Side-chain swaps in a minibinder against a gammaproteobacterial phosphatase

The surface covered by the binder was a largely nonpolar stretch of helices, with acidic residues in and beside a connecting loop. It belongs to a phosphatase from Gammaproteobacteria incertae sedis, and the sequence used may be one domain of that protein.

Target: MTHHFIKNAESVVDGFRSMLDDDVLNAVGEENLGQLQVLIESAITTVVLESMEQVADKIEALGHQVRHDAETYDDNQDLV

Starting design: NEEEEAEEIIEEANTPAEKTRVIIALIIIIVLVRALKKSGNKELLEKAVKKFEKQLEEEAKNNPSMAKAYKKLIKFLKRLAAS

A model of the two together, with the target as the first chain:
Amino acid sequence: MTHHFIKNAESVVDGFRSMLDDDVLNAVGEENLGQLQVLIESAITTVVLESMEQVADKIEALGHQVRHDAETYDDNQDLV
Amino acid sequence: NEEEEAEEIIEEANTPAEKTRVIIALIIIIVLVRALKKSGNKELLEKAVKKFEKQLEEEAKNNPSMAKAYKKLIKFLKRLAAS
């Protein structure tokens, strides 16, 4: 599995670095900032996958409705 | 407990974009506060809490649909910092 949102996570972390003073950033430490980036990338990935599943479900429901409509239209001409 | 409070805040989000913002904010709050508490410098912790609170208040103004979630995030930030 590749990490699809690394640049997005980097951008978020960079934004928070710019918000905080250097003494606060030094106290947090680069290890924790690195962990932050990894967790943020994972969170974005999880929410995007959940959202894609919801869209896929809607597409499947639409496809089912279209097939149902086609079958209903065909009732008077198709006995199978 | 902190896990239950975090879940309640995430439930305030109605869209994937809103949910993403809440989860990112929660992650930042937890990592930042824990790291700064480990450092032992209460002045730096209070400084960081004030800055993040201000940022959340500004985001609430810019995103009224999320104002309730941001208010809960501010409460969570302060509670975690004080614990």
């Amino acid at each position: 599995m590749t990490h699809h949102f690394i640049k997005n996570a980097e951008s978020v972390v960079d934004g928070f670095r710019s918000m905080l003073d250097d003494d606060v950033l030094n106290a947090v430490g680069e290890e924790n900032l690195g962990q932050l980036q990894v967790l943020i990338e994972s969170a974005i990935t999880t929410v995007v996958l959940e959202s894609m599943e919801q869209v896929a479900d809607k597409i499947e429901a639409l496809g089912h409705q279209v097939r149902h409509d086609a079958e209903t239209y065909d009732d008077n001409q198709d006995l199978v | 407990n902190e896990e239950e409070e975090a879940e309640e805040i995430i439930e305030e989000a109605n869209t994937p974009a809103e949910k993403t913002r809440v989860i990112i904010a929660l992650i930042i709050i937890i990592v930042l506060v824990r790291a700064l508490k480990k450092s032992g410098n209460k002045e730096l912790l209070e400084k960081a809490v004030k800055k993040f609170e201000k940022q959340l208040e500004e985001e609430a103004k810019n995103n009224p649909s999320m104002a309730k979630a941001y208010k809960k995030l501010i409460k969570f930030l302060k509670r975690l910092a004080a614990s």

The 83-residue binder laid its second helix along the target's Phe16, Leu36, Leu39, Ile40 and Ile44, while its third helix met Met19, Asp21, Asp23 and Val24. All structures and effects on binding described here were computed, and none has been tested by experiment. Each variant made one swap in the binder and was compared with the working design, the best up to that point.

Swapping isoleucine 27 to asparagine in the second helix was predicted to improve binding, and the variant became the working design. The isoleucine had rested on the target's Leu39 and Ile40, whereas asparagine kept only Leu39. Meanwhile, the binder's Ile23 reached target Ala43 and its Ile24 reached target Val12, so the benefit may have come from how the helix settled.

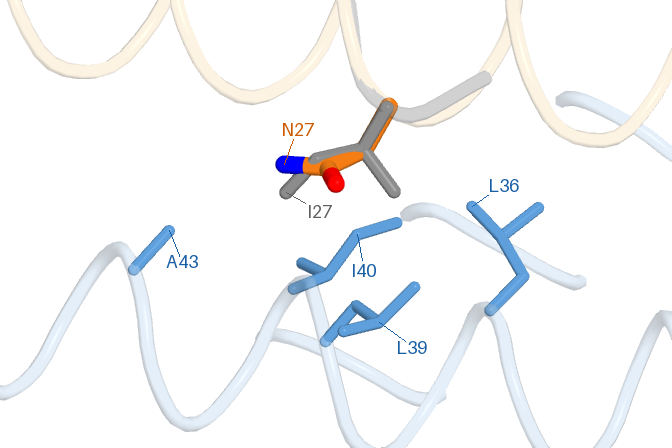
Isoleucine 27 to asparagine near target Leu36, Leu39, Ile40 and Ala43, with the old side chain gray, the new one orange and target residues blue. The close-ups each come from a single predicted structure, whose polar contacts are dashed; only those that persist from model to model count as bonds in the text.

With alanine 35 changed to glycine, farther along that helix, the binder was far less likely to bind, by the model. Alanine had sat against the target's Val28, and the variant had no reliable placement. Glycine removes the methyl group and makes a helix more flexible, and either could have mattered.

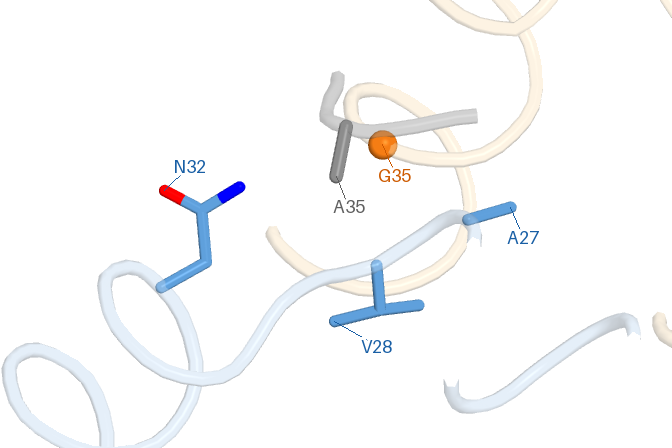
Alanine 35 to glycine, with target Ala27, Val28 and Asn32.

Alanine 35 to tryptophan scored far below the working design. Again the model could not settle on a bound arrangement. The space beside target Val28 probably could not hold so large a ring system.

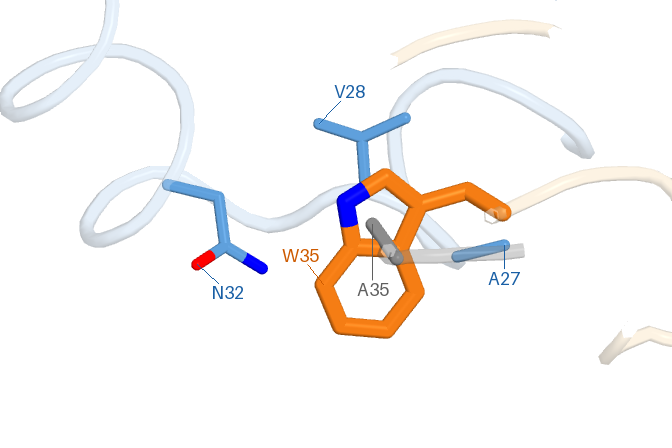
Alanine 35 to tryptophan beside target Ala27, Val28 and Asn32.

Alanine 35 to proline left predicted binding about the same and was not kept. Proline preserved the contact with target Val28, suggesting that its compact ring fitted. The binder's Leu36 lost target Val24, Ala27 and Val28, perhaps offset by new contacts from binder Thr20 to target Ile44 and from binder Ala48 to target Val24.

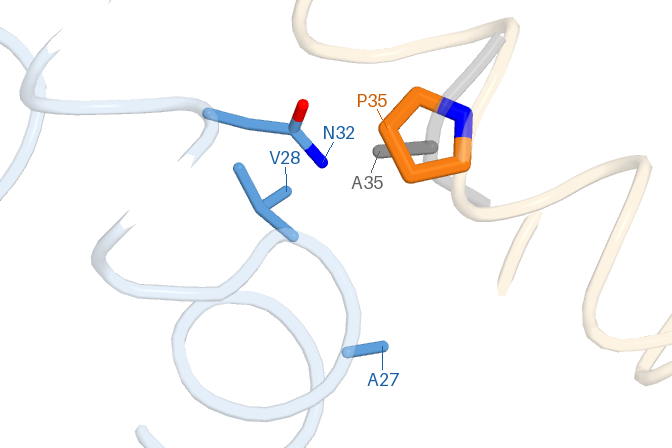
Alanine 35 to proline, shown with target Ala27, Val28 and Asn32.

Threonine 20 to leucine, early in the second helix, was predicted to stabilize the complex and was carried forward. Threonine had only grazed the target's Ile44 and Val47, while leucine lay against both and against Ala43. Covering this nonpolar patch with a longer hydrocarbon apparently outweighed the contacts lost between binder Lys19, Ile23 and Ile24 and target Val47, Ala43 and Val12, respectively.

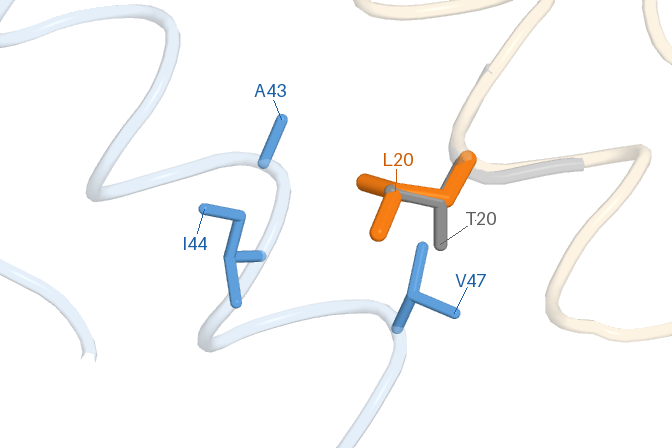
Threonine 20 to leucine near target Ala43, Ile44 and Val47.

The variant taking alanine 35 to isoleucine was predicted to bind far worse. Isoleucine touched target Val28 and Asn32, as alanine now did, but the binder's Leu20, Asn27 and Val31 lost target Ala43, Leu39 and Asn32, respectively. Although binder Ile24 regained target Val12, the branched side chain may have wedged the helix out of position.

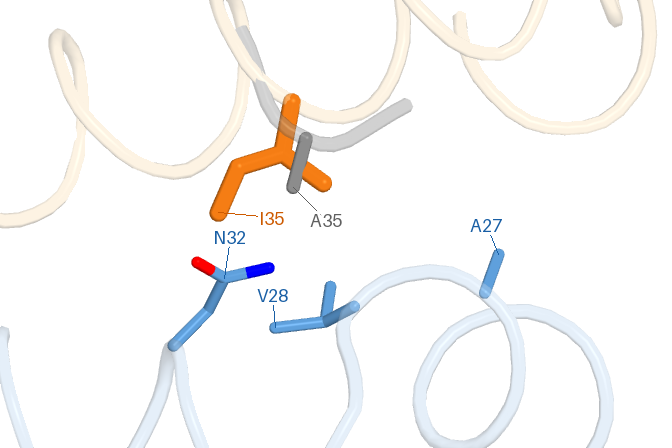
Alanine 35 to isoleucine, with target Ala27, Val28 and Asn32.

Changing valine 31 to phenylalanine, also in the second helix, was predicted to destabilize the complex greatly. Valine had met target Asn32 and Leu36, and the ring added Phe16, Val28 and Leu33. However, the binder's Leu20, Asn27 and Ala35 each gave up a contact, suggesting that the extra bulk disturbed the fit along the helix.

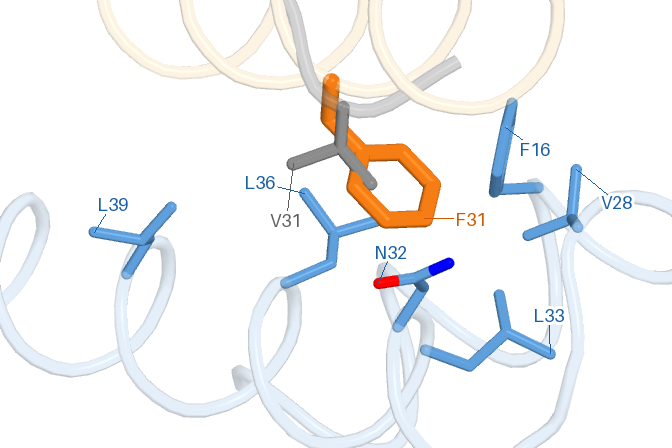
Valine 31 to phenylalanine among target Phe16, Val28, Asn32, Leu33, Leu36 and Leu39.

Isoleucine 24 to alanine scored below the working design. From the middle of the second helix, isoleucine had pressed against target Ile40, which alanine could scarcely reach. The shorter side chain probably left that nonpolar surface poorly covered.

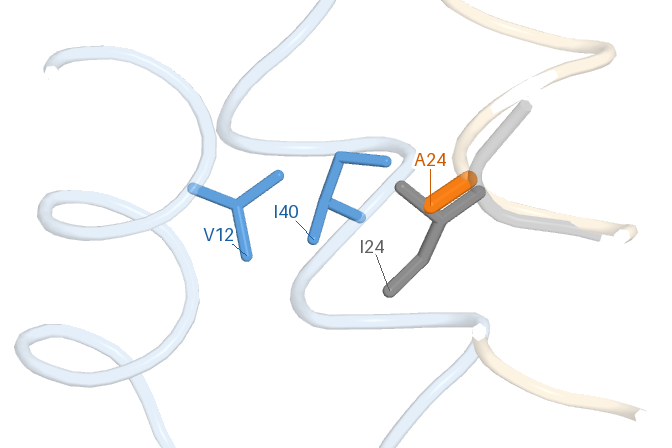
Isoleucine 24 to alanine near target Val12 and Ile40.

In the third helix, leucine 44 to methionine made little difference to predicted binding and was set aside. Leucine had touched target Asp23, and the flexible methionine extended to Val24 and Ala27 as well. Those gains may have been balanced as binder Ala35 lost target Asn32 and binder Lys47 stopped packing against target Asp21.

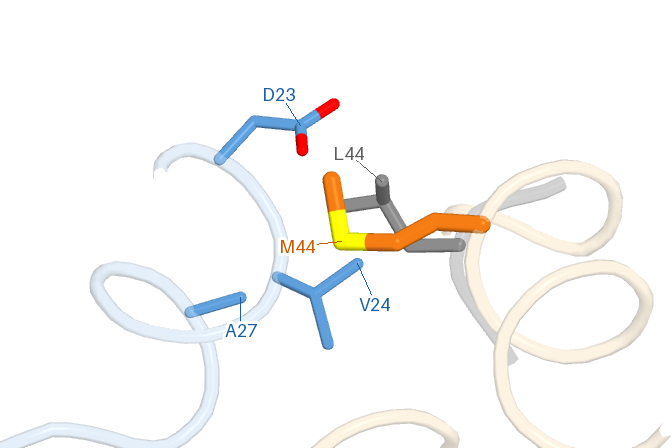
Leucine 44 to methionine beside target Asp23, Val24 and Ala27.

Alanine 35 to glycine, now made in the design carrying Leu20, was predicted to bind much worse. Alanine's contacts with target Val28 and Asn32 gave way to a faint touch on Ala27 and Val28. The binder's Leu36 also slipped off target Ala27 and Val28, and its Lys47 lost packing on target Asp21. The methyl group seemed to help seat this end of the helix.

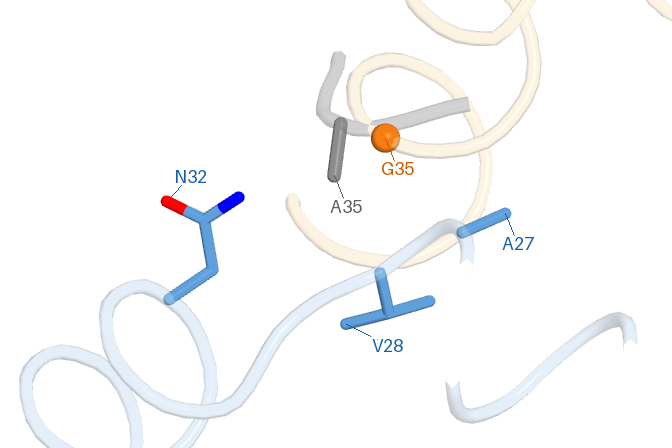
Alanine 35 to glycine, drawn with target Ala27, Val28 and Asn32.

By the model, leucine 32 to glutamine made the binder far less likely to bind. This second-helix leucine had leaned on target Phe16, and with glutamine no dependable complex emerged. An amide in such nonpolar surroundings would probably give up water without finding hydrogen-bond partners.

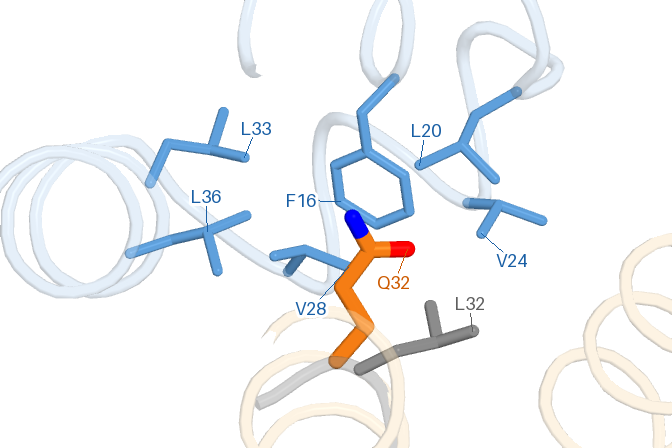
Leucine 32 to glutamine, laid onto the earlier design's pose, with target Phe16, Leu20, Val24, Val28, Leu33 and Leu36.

Leucine 44 to arginine was predicted to destabilize the complex. Arginine kept leucine's contact with target Asp23, added a salt bridge to it and reached Val24, while binder Lys47 lost its packing on target Asp21. Since methionine had been tolerated, the charge was a plausible cause, perhaps because it sat close to the positive Lys47.

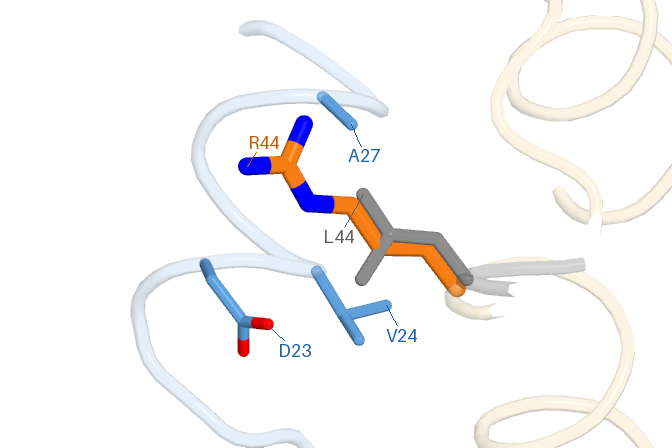
Leucine 44 to arginine near target Asp23, Val24 and Ala27.

Replacing isoleucine 24 with tyrosine gave a variant predicted to bind worse. The ring kept target Ile40 and added Val12 and Ile44, and binder Lys19 and Ala48 gained contacts too. Yet binder Leu20 lost target Ala43, and binder Ala35 lost target Asn32. Together with the alanine result, this suggested that a medium-sized aliphatic side chain fitted best.

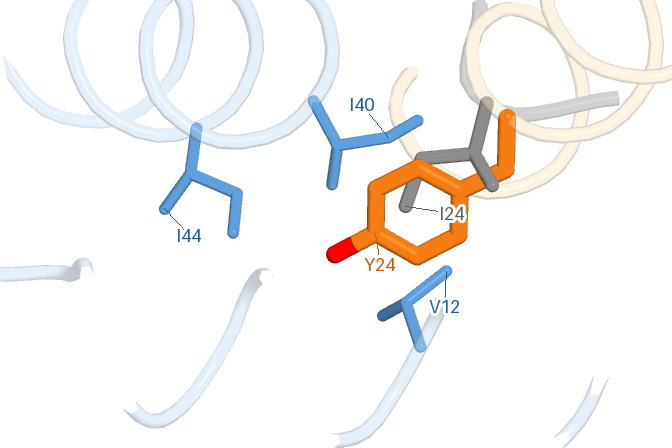
Isoleucine 24 to tyrosine, with target Val12, Ile40 and Ile44.

Leucine 20 to glutamine scored far below the working design. Glutamine still reached target Ile44 and Val47 but no longer Ala43. Like the earlier threonine, it brought a polar group to a hydrocarbon patch, so length alone was apparently not enough.

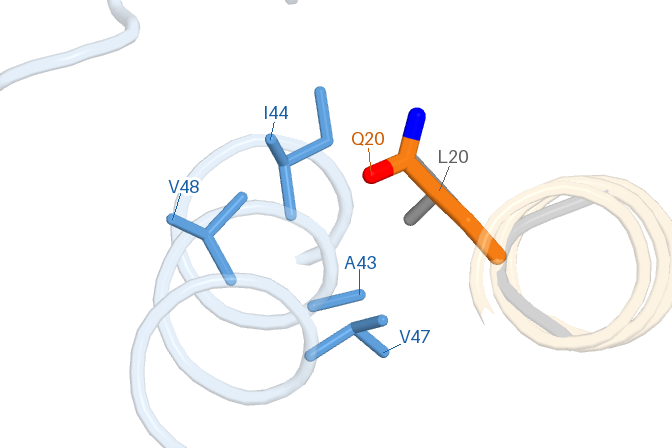
Leucine 20 to glutamine near target Ala43, Ile44, Val47 and Val48.

Asparagine 62 to threonine, in the third helix, left predicted binding essentially unchanged and was not adopted. Neither residue made lasting contact with the target, which probably explained the indifference.

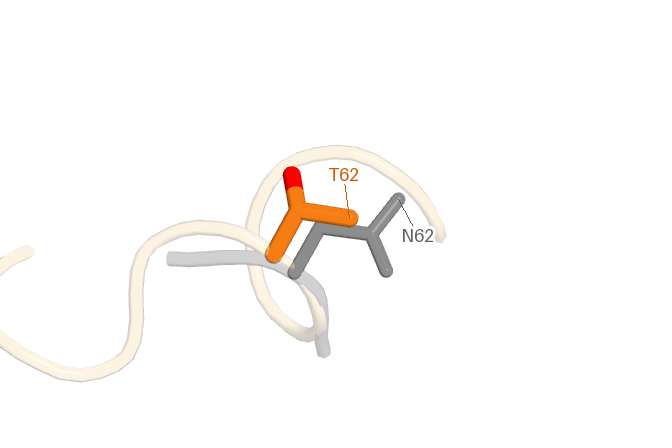
Asparagine 62 to threonine, with no target residue close enough to be drawn.

With arginine 21 swapped to lysine in the second helix, the variant scored about level with the working design, which stayed as it was. The swap preserved the positive charge, and neither side chain consistently touched the target.

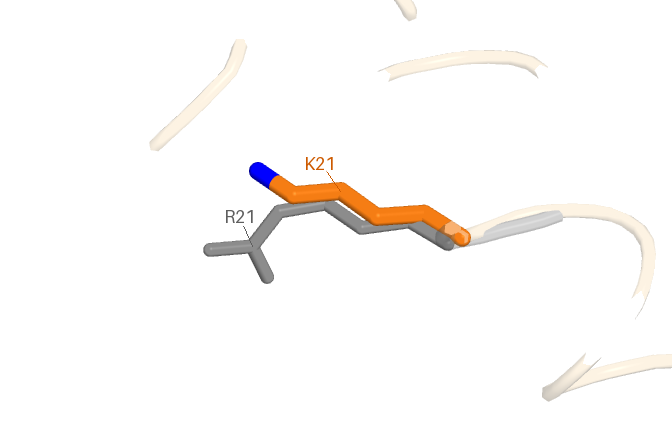
Arginine 21 to lysine, with no target residue near enough to show.

Valine 31 to alanine made binding less likely, by the model. Alanine held on to target Leu36 but lost Asn32. Binder Asn27, Ala35 and Leu36 also shed contacts, though Ala48 gained target Val24. With phenylalanine apparently too large and alanine too small, valine seemed well matched to the space.

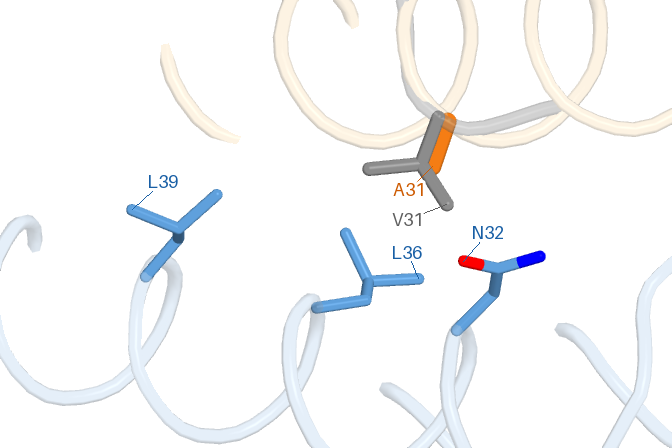
Valine 31 to alanine beside target Asn32, Leu36 and Leu39.

Alanine 48 to glycine, in the third helix, was predicted to bind better and entered the working design. Both residues only brushed target Val24, but the neighboring binder Lys47 now packed against it. Removing the methyl group may have let the helix approach more closely, though the contacts offered only a partial explanation.

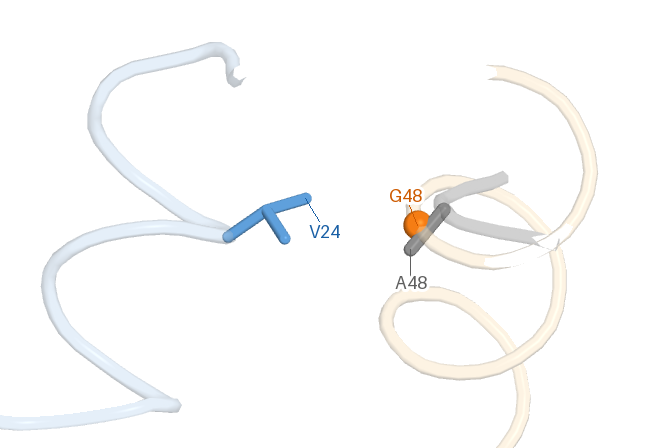
Alanine 48 to glycine near target Val24.

Glutamine 55 to methionine had no appreciable effect on predicted binding and was not retained. Both side chains reached from the third helix to target Met19, so this contact seemed to accept either polar or nonpolar character.

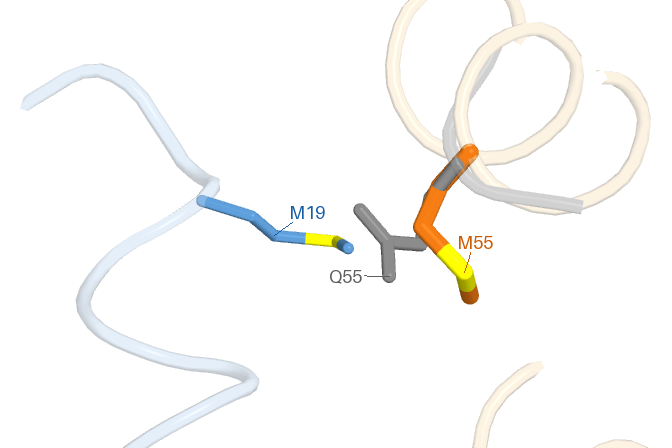
Glutamine 55 to methionine beside target Met19.

The best design overall combined isoleucine 27 to asparagine, threonine 20 to leucine and alanine 48 to glycine. It was predicted to bind far better than the start, and its interface was modeled with confidence.

Final design: NEEEEAEEIIEEANTPAEKLRVIIALNIIIVLVRALKKSGNKELLEKGVKKFEKQLEEEAKNNPSMAKAYKKLIKFLKRLAAS

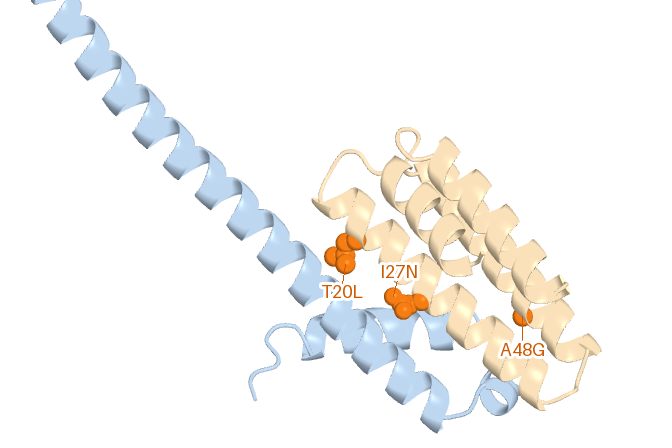
The final complex, with the target pale blue, the binder pale orange and the side chains that differ from the start as orange spheres.

Against this target, the predictions favored a closely fitted, mostly aliphatic face on the binder's second helix. Leu20 covered target Ala43, Ile44 and Val47, Ile24 met target Ile40, Val31 met target Asn32 and Leu36, and Leu32 met target Phe16. Position 35, facing target Val28, called for a compact side chain, either alanine or proline. Asparagine was preferred to isoleucine at 27 and glycine to alanine at 48, while 44 accepted leucine or methionine.

The binder's Ile28, Leu36 and Phe52 supplied further packing, and salt bridges joined its Lys19 to target Glu50, its Lys47 to target Asp21 and Asp23, and its Lys51 to target Asp21, though none of these positions was varied. The predictions argued against glutamine at 20 or 32, alanine or aromatic rings at 24 or 31, glycine or bulk at 35, and arginine at 44, even where the new side chain touched more of the target.